Client: Which surface of the target does this minibinder cover?

Consultant: A mostly helical face of toxin RelE1 from Caulobacter vibrioides, plus a neighbouring strand. The 79-residue binder lays four strands and their loops across it. All structures and binding effects here are computed predictions, not measurements.

Client: Here is the target: MTFTVLVSVRAKRDFNRLIVWLVERDPRAAARLGPLLEAALDSLTEAPSRGRSVGPTTREISIPFGQSAYVIRYRLLGSSVHVTRIWHGLEQR

And the starting binder, our first template: SKDPFVQSGEVKIDNKNKGFFMRLRYEDDDSGDEKSNLVLIFDDKKGNAKVVVKEITPEDDVDEVLAELKEEAKEILAQ

The two are predicted to dock like this:
């Protein structure tokens, strides 16, 4: 089954903030992170149920990166995936 | 995905040099208008990563701005 993945305004801003911050500190790492996050989002079209359940319709996937991880939080509603937040693993949610 | 708020990939800066280009779409917090950050990352002659960035709006031509970023990169590479 193929799911429609919709990325919220907030999640787009989250992603932009995370990449711009990393570009300023480690451009090579930012070049690796972009494709990894994109691939993670693409994976939700096929296997959104693989994420850890954190609420009735809410799931998270983690993308290991360096000594930490990035987290994508999304809602799985029918055949739709609604990405709500993206953060670096040490940030407050 | 074909509706990406993120687009990225390798690009030629010139015949000798390559870089990594990212387009990051987002909505402005205040106005709600769509914007993008265009980012070009490349290695200089010493192997140090360098970056050139520009924010654009839907009225900007992405190909023209990318060409401007490549010219900036070439200036950095010539130093």
């Amino acid at each position: 089954m193929t799911f429609t993945v919709l990325v919220s305004v907030r999640a787009k801003r989250d992603f932009n903030r995370l990449i711009v911050w990393l570009v300023e500190r480690d451009p090579r790492a930012a070049a690796r992170l972009g494709p990894l996050l994109e691939a993670a989002l693409d994976s939700l079209t096929e296997a959104p149920s693989r994420g850890r359940s954190v609420g009735p319709t809410t799931r998270e996937i983690s993308i290991p990166f360096g000594q930490s991880a990035y987290v994508i939080r999304y809602r799985l509603l029918g055949s739709s995936v609604h990405v709500t937040r993206i953060w670096h693993g040490l940030e407050q949610r | 995905s074909k509706d990406p708020f993120v687009q990225s990939g390798e690009v030629k800066i010139d015949n000798k040099n390559k870089g990594f280009f990212m387009r990051l779409r987002y909505e402005d917090d205040d106005s709600g208008d769509e914007k993008s950050n265009l980012v070009l990352i490349f290695d200089d002659k010493k192997g140090n990563a360098k970056v050139v960035v520009k924010e654009i709006t839907p009225e900007d031509d992405v190909d023209e701005v990318l060409a401007e970023l490549k010219e900036e990169a070439k200036e950095i590479l010539a130093q």

What does D to Q at position 43, on the binder's fourth strand, do?

Consultant: It is predicted to weaken binding. D43 forms a salt bridge with target R28, whereas neutral Q43 only grazes target P27. The pose shifts, and binder F5 leaves target V7, K12 and F15, so the charge pair probably helps position the binder.

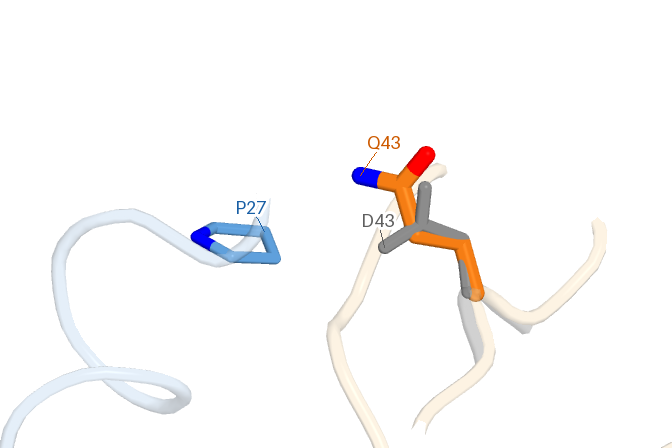
D to Q at position 43 beside target P27, with the old side chain gray, the new one orange and target residues blue. Here and below, any dashes link polar atoms that lie close in one sampled model; the text follows the consensus of the predictions, so the two can differ.

Client: And Y to F at position 26, on strand two, with A to G at position 49, on strand four?

Consultant: Predicted binding is weaker. F26 still lies against target N16, but glycine nearly loses alanine's contact with target P27 and R28. Either the missing methyl or the missing hydroxyl could be responsible.

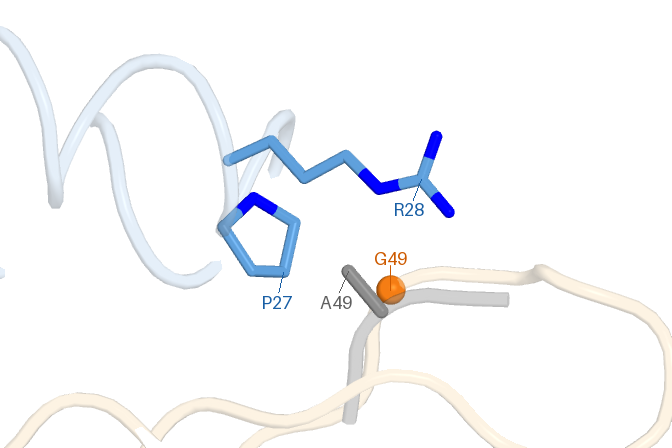
A to G at position 49, with target P27 and R28.

Client: What about M to I at position 22, E to F at position 27 and N to D at position 48?

Consultant: Predicted binding is probably weaker. Branched I22 loses methionine's contact with target I19. F27 keeps target V9 and adds K12 and a backbone hydrogen bond to R13, while position 48 still just skims target R28. The loss at target I19 may outweigh the gains.

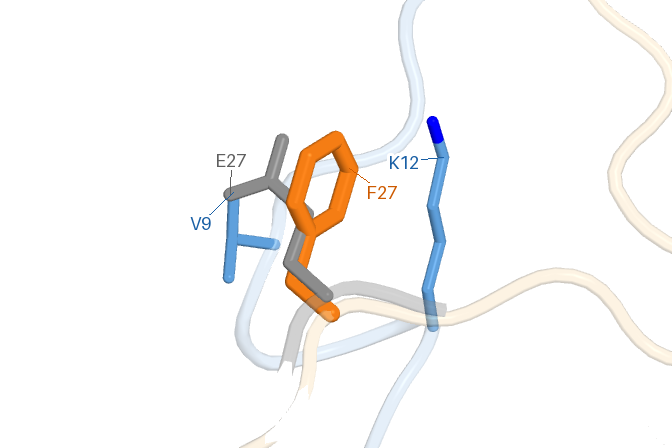
E to F at position 27, with target V9 and K12.

Client: How does A to V at position 49 fare alone?

Consultant: This mutation is predicted to weaken binding. Valine keeps target P27 and R28, but binder G47 loses its backbone hydrogen bond to that arginine. In this template, the extra bulk may disturb the neighbouring backbone.

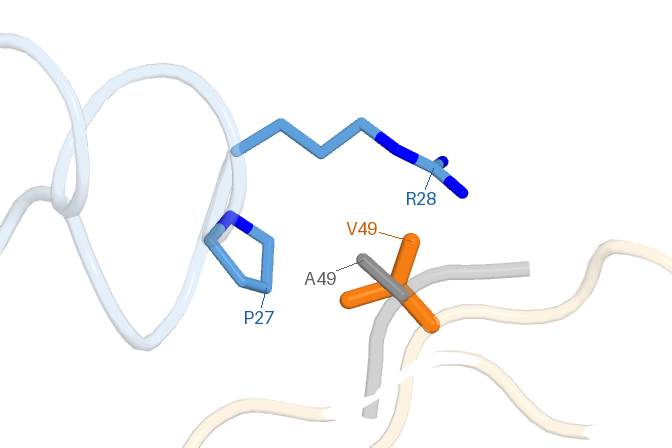
A to V at position 49, with target P27 and R28.

Client: In the loops, what of K to R at position 2 and D to E at position 29?

Consultant: Predicted binding is far stronger, and this becomes the template. K2 has no steady partner, but R2 lies against target V5, L41 and D42 and forms salt bridges with E38 and D42. E29 still touches target R13, without aspartate's salt bridge. Arginine's broad charged group plausibly suits the acidic patch, though the step doesn't separate the mutations.

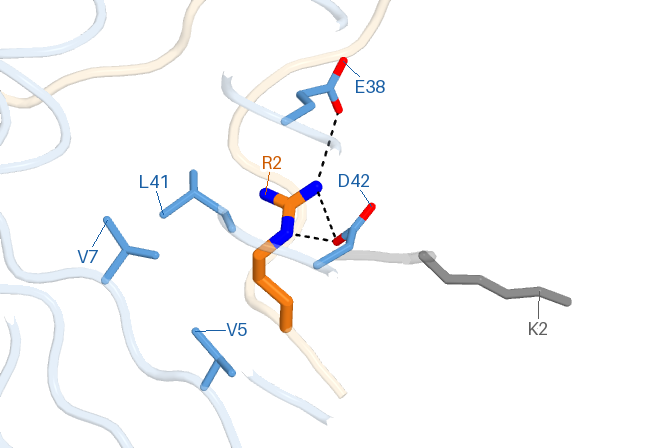
K to R at position 2, with target V5, V7, E38, L41 and D42.

Client: Then L to H at position 24, on strand two, and K to Y at position 50, on strand four?

Consultant: They are predicted to weaken binding greatly. H24 keeps leucine's contacts with target F15 and I19 and hydrogen bonds to N16, while position 50 hardly reaches target P27 either way. Burying a polar ring against hydrophobic residues may cost more than that bond returns. Binder D3 also loses its salt bridge to target K12.

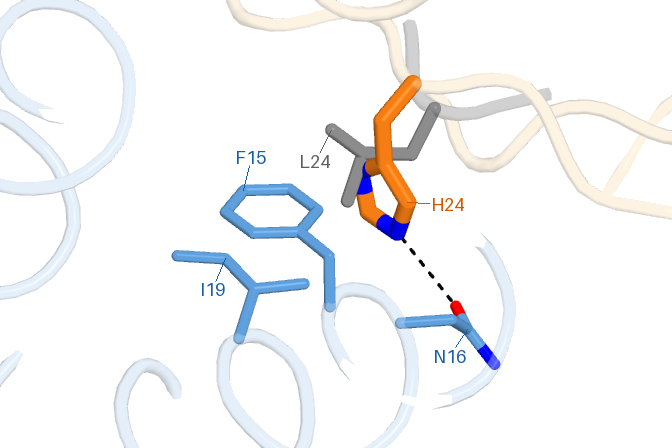
L to H at position 24, with target F15, N16 and I19.

Client: What does V to I at position 39, on strand three, do?

Consultant: It is predicted to strengthen binding and joins the template. Valine only brushes target V23, and isoleucine brushes both I19 and V23. Binder I41 and V51 now settle against target V23, so the added carbon may tighten the whole hydrophobic cluster.

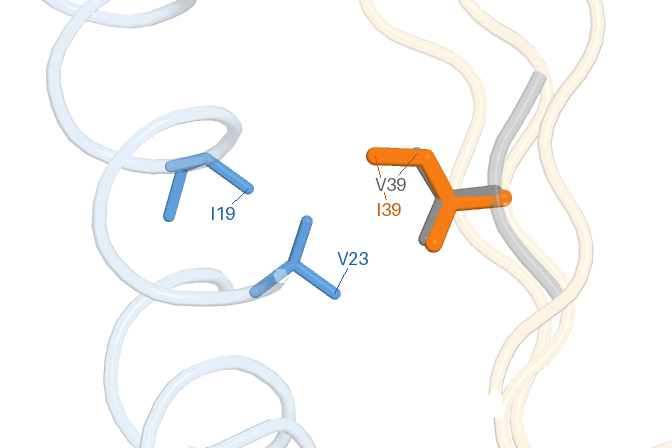
V to I at position 39, with target I19 and V23.

Client: And E to V at position 27, I to L at position 39 and A to S at position 49?

Consultant: Predicted binding is about the same, so the template stays. V27 loses the salt bridge to target R13 but keeps the backbone hydrogen bond. L39 meets target V23 more fully, and S49 retains target P27 and R28. Gains and losses may cancel.

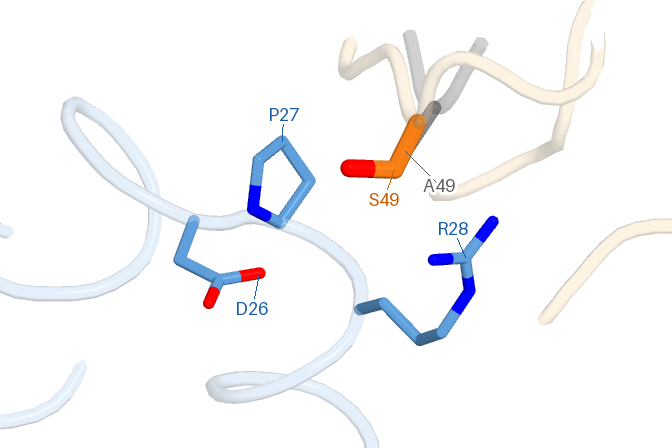
A to S at position 49, with target D26, P27 and R28.

Client: How about V to N at position 6, on strand one, with V to W at position 51, on strand four?

Consultant: Predicted binding hardly moves. N6 keeps target F15 and turns valine's contact with target E38 into a hydrogen bond. W51 adds target E24 to V23 and P27, but binder F5 loses target F15. Neither mutation is kept.

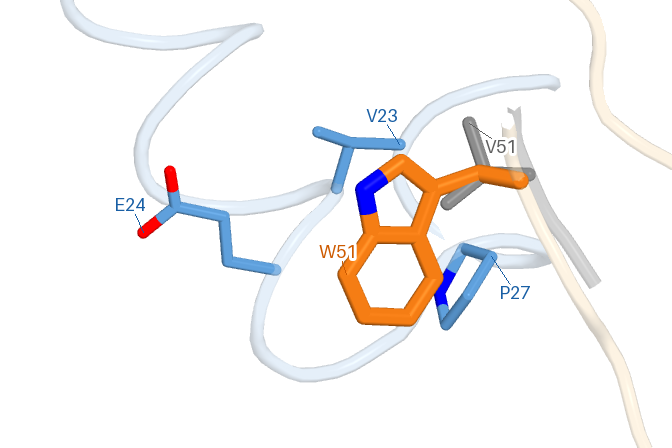
V to W at position 51, with target V23, E24 and P27.

Client: What of R to W at position 25 with A to S at position 49?

Consultant: Predicted binding is essentially unchanged, and the template stands. Either residue at position 25 only grazes target K12, so the ring seems to have little to grip. S49 adds a hydrogen bond to target R28, while binder E27 loses its backbone bond to target R13.

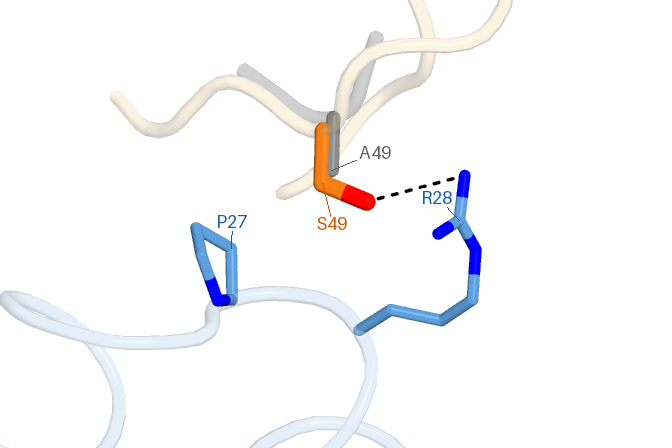
A to S at position 49, with target P27 and R28.

Client: Suppose a step combines F to Y at position 20, V to A at position 51 and A to D at position 67?

Consultant: Predicted binding stays about level, and nothing carries forward. Y20 keeps target A31 but loses P35, and the shorter A51 keeps target P27 but loses V23, which binder I39 now engages. Position 67, on the binder's helix, has no steady target contact.

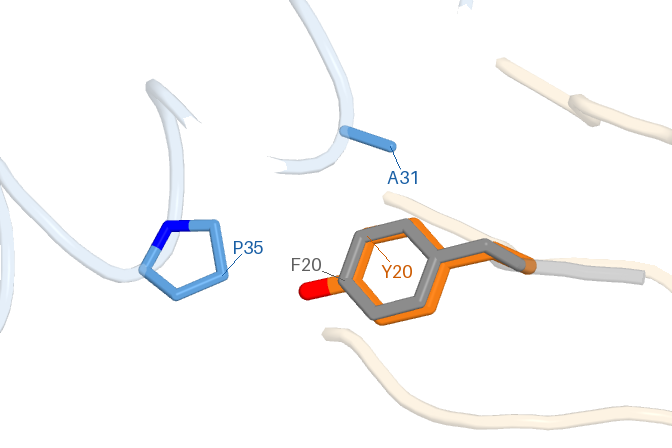
F to Y at position 20, with target A31 and P35.

Client: And F to E at position 5, F to I at position 20 and M to I at position 22?

Consultant: Together they are predicted to weaken binding. In the opening loop, E5 keeps target V7 and K12 but loses F15 and L41, hydrophobic partners that likely suit a ring better than a charge. I20 loses target P35, and I22 scarcely reaches target I19. Any of these could contribute.

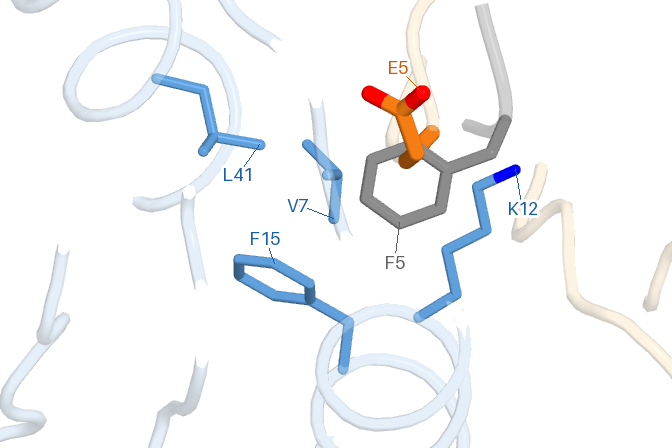
F to E at position 5, with target V7, K12, F15 and L41.

Client: What about L to V at position 24 with A to V at position 49?

Consultant: Predicted binding is similar, so the template remains. V24 loses target I19 but stays a nonpolar neighbour to F15 and N16. V49 keeps target P27 and R28, this time without costing binder G47 its hydrogen bond, which may be why valine is tolerated here.

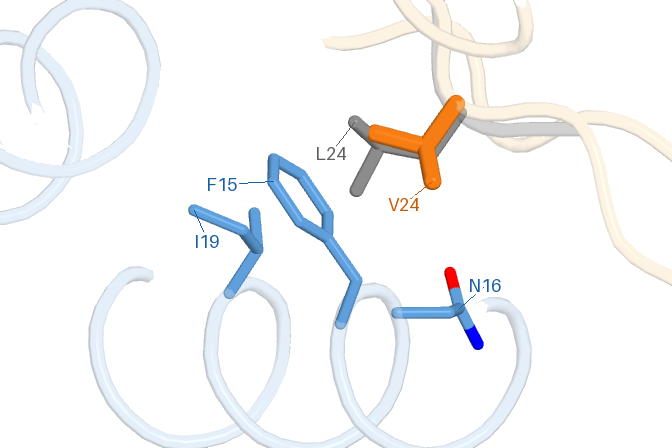
L to V at position 24, with target F15, N16 and I19.

Client: How does Y to T at position 26 fare?

Consultant: Predicted binding is weaker. Tyrosine rests against target N16, whereas short threonine only skims V9, K12, R13 and N16. Binder E27 and E29 also lose contacts with target R13, suggesting that the ring supports this edge of the interface.

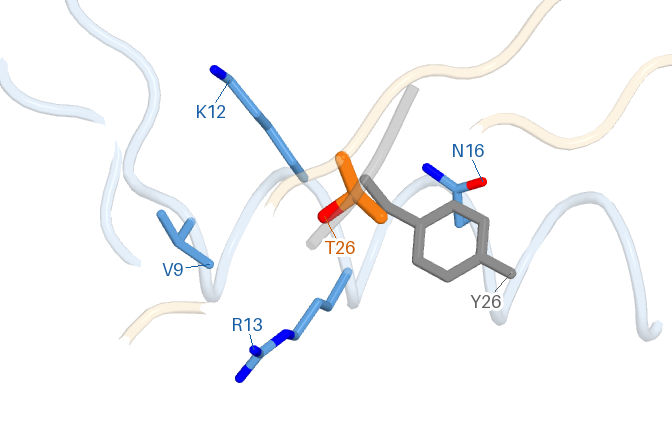
Y to T at position 26, with target V9, K12, R13 and N16.

Client: And V to Y at position 6, V to A at position 51 and A to D at position 67?

Consultant: They are predicted to strengthen binding slightly, and all enter the template. Y6 keeps target F15 and E38 and reaches G34, where the lack of a side chain may leave room for a ring. A51 gives up target V23, and D67 has no steady partner. Those two also appear in an earlier neutral step, which hints at tyrosine, but that step changes position 20 too.

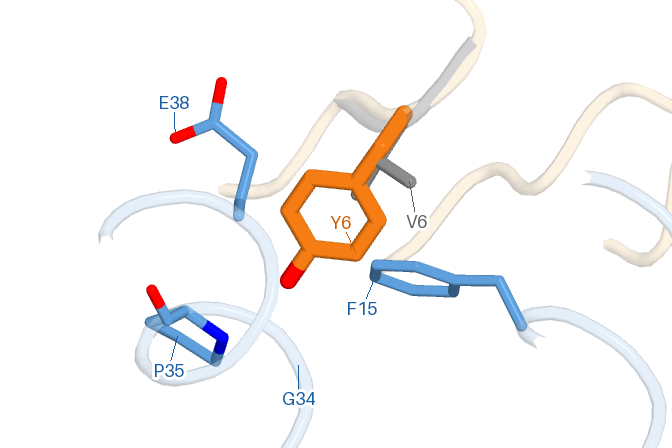
V to Y at position 6, with target F15, G34, P35 and E38.

Client: What does S to D at position 1 do?

Consultant: It leaves predicted binding about the same and isn't kept. Serine only brushes target T4, V5 and T45, and aspartate makes no lasting contact, so this terminal side chain seems to matter little.

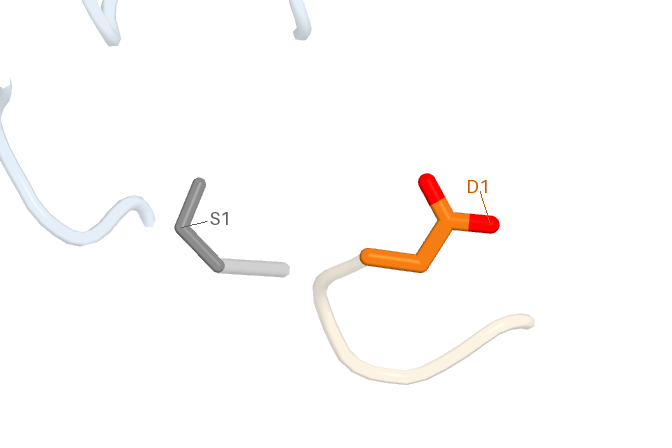
S to D at position 1, with no target residue close enough to draw.

Client: What of F to P at position 5, Y to F at position 6 and A to G at position 49?

Consultant: Predicted binding is weaker. The pose shifts, with P5 touching target V5 and L41 but losing V7, K12 and F15. F6 adds target L37 and L41, G49 loses target R28, and binder R2 and D3 lose salt bridges. Removing the ring at position 5 may unseat the loop, though no mutation is isolated.

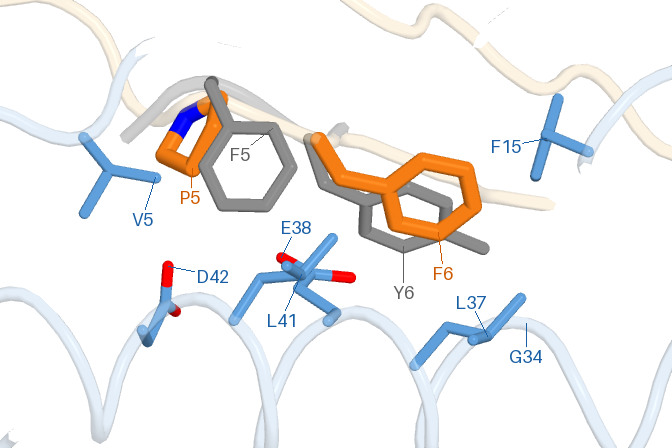
Y to F at position 6 and F to P at position 5, with target V5, F15, G34, L37, E38, L41 and D42.

Client: How about I to F at position 39?

Consultant: Predicted binding holds about steady, so isoleucine stays. The ring extends from target V23 to I19 and V20, but binder M22 loses target I19. One hydrophobic contact may simply replace another.

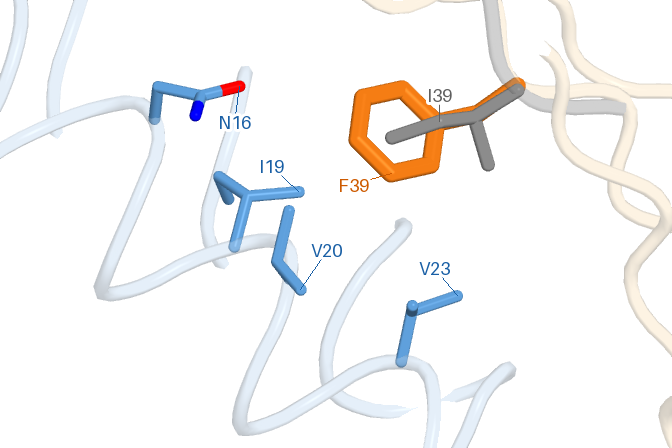
I to F at position 39, with target N16, I19, V20 and V23.

Client: And F to L at position 20, on strand two?

Consultant: There is little change in predicted binding, and the template stays. Leucine keeps target A31 and loses P35, suggesting that the proline contact is dispensable, although contacts also rearrange at the binder's N-terminus.

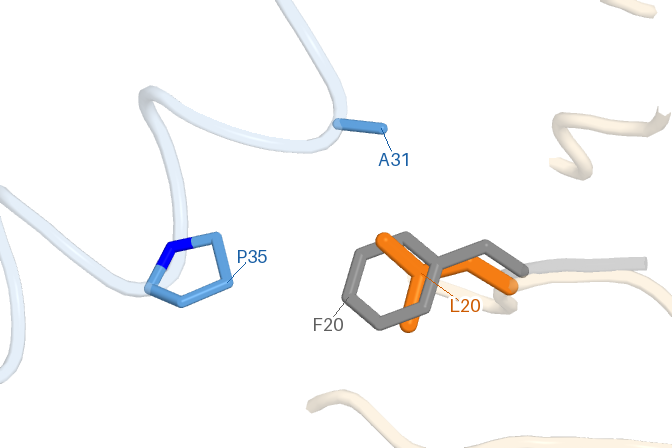
F to L at position 20, with target A31 and P35.

Client: Which design comes out best?

Consultant: The template carrying R2, Y6, E29, I39, A51 and D67. Its predicted binding is far stronger than the start's, and its interface is modelled with confidence.

Its sequence is: SRDPFYQSGEVKIDNKNKGFFMRLRYEDEDSGDEKSNLILIFDDKKGNAKAVVKEITPEDDVDEVLDELKEEAKEILAQ

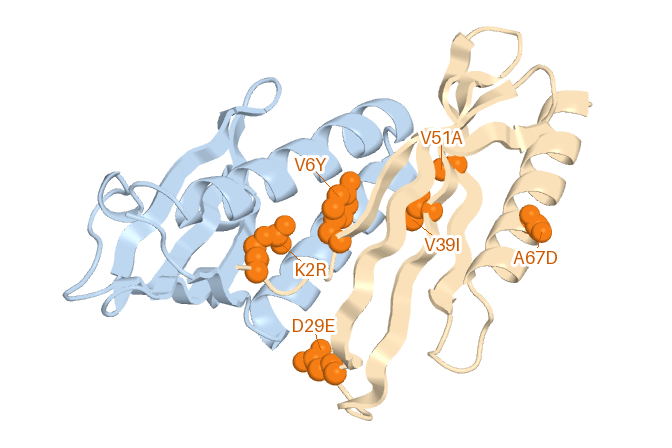
The final complex, with the target pale blue, the binder pale orange and side chains that differ from the start as orange spheres.

Client: So what does this target want from a binder?

Consultant: The predictions favor a hydrophobic centre flanked by matching charges. Binder F5, Y6 and L24 gather around target F15, M22 meets target I19, and a hydrophobic side chain larger than valine at position 39 suits target V23. Position 26 seems to want a ring against target N16. Around them, binder R2 pairs with target E38, D3 with target K12, and D43 with target R28. Alanine or serine fits position 49, while positions 1, 20, 25 and 51 appear tolerant.

The predictions argue most directly against neutralizing position 43 or shrinking position 26, and valine at 49 depends on context. Combined steps also caution against histidine at 24, isoleucine at 22, glycine at 49 and losing the ring at 5.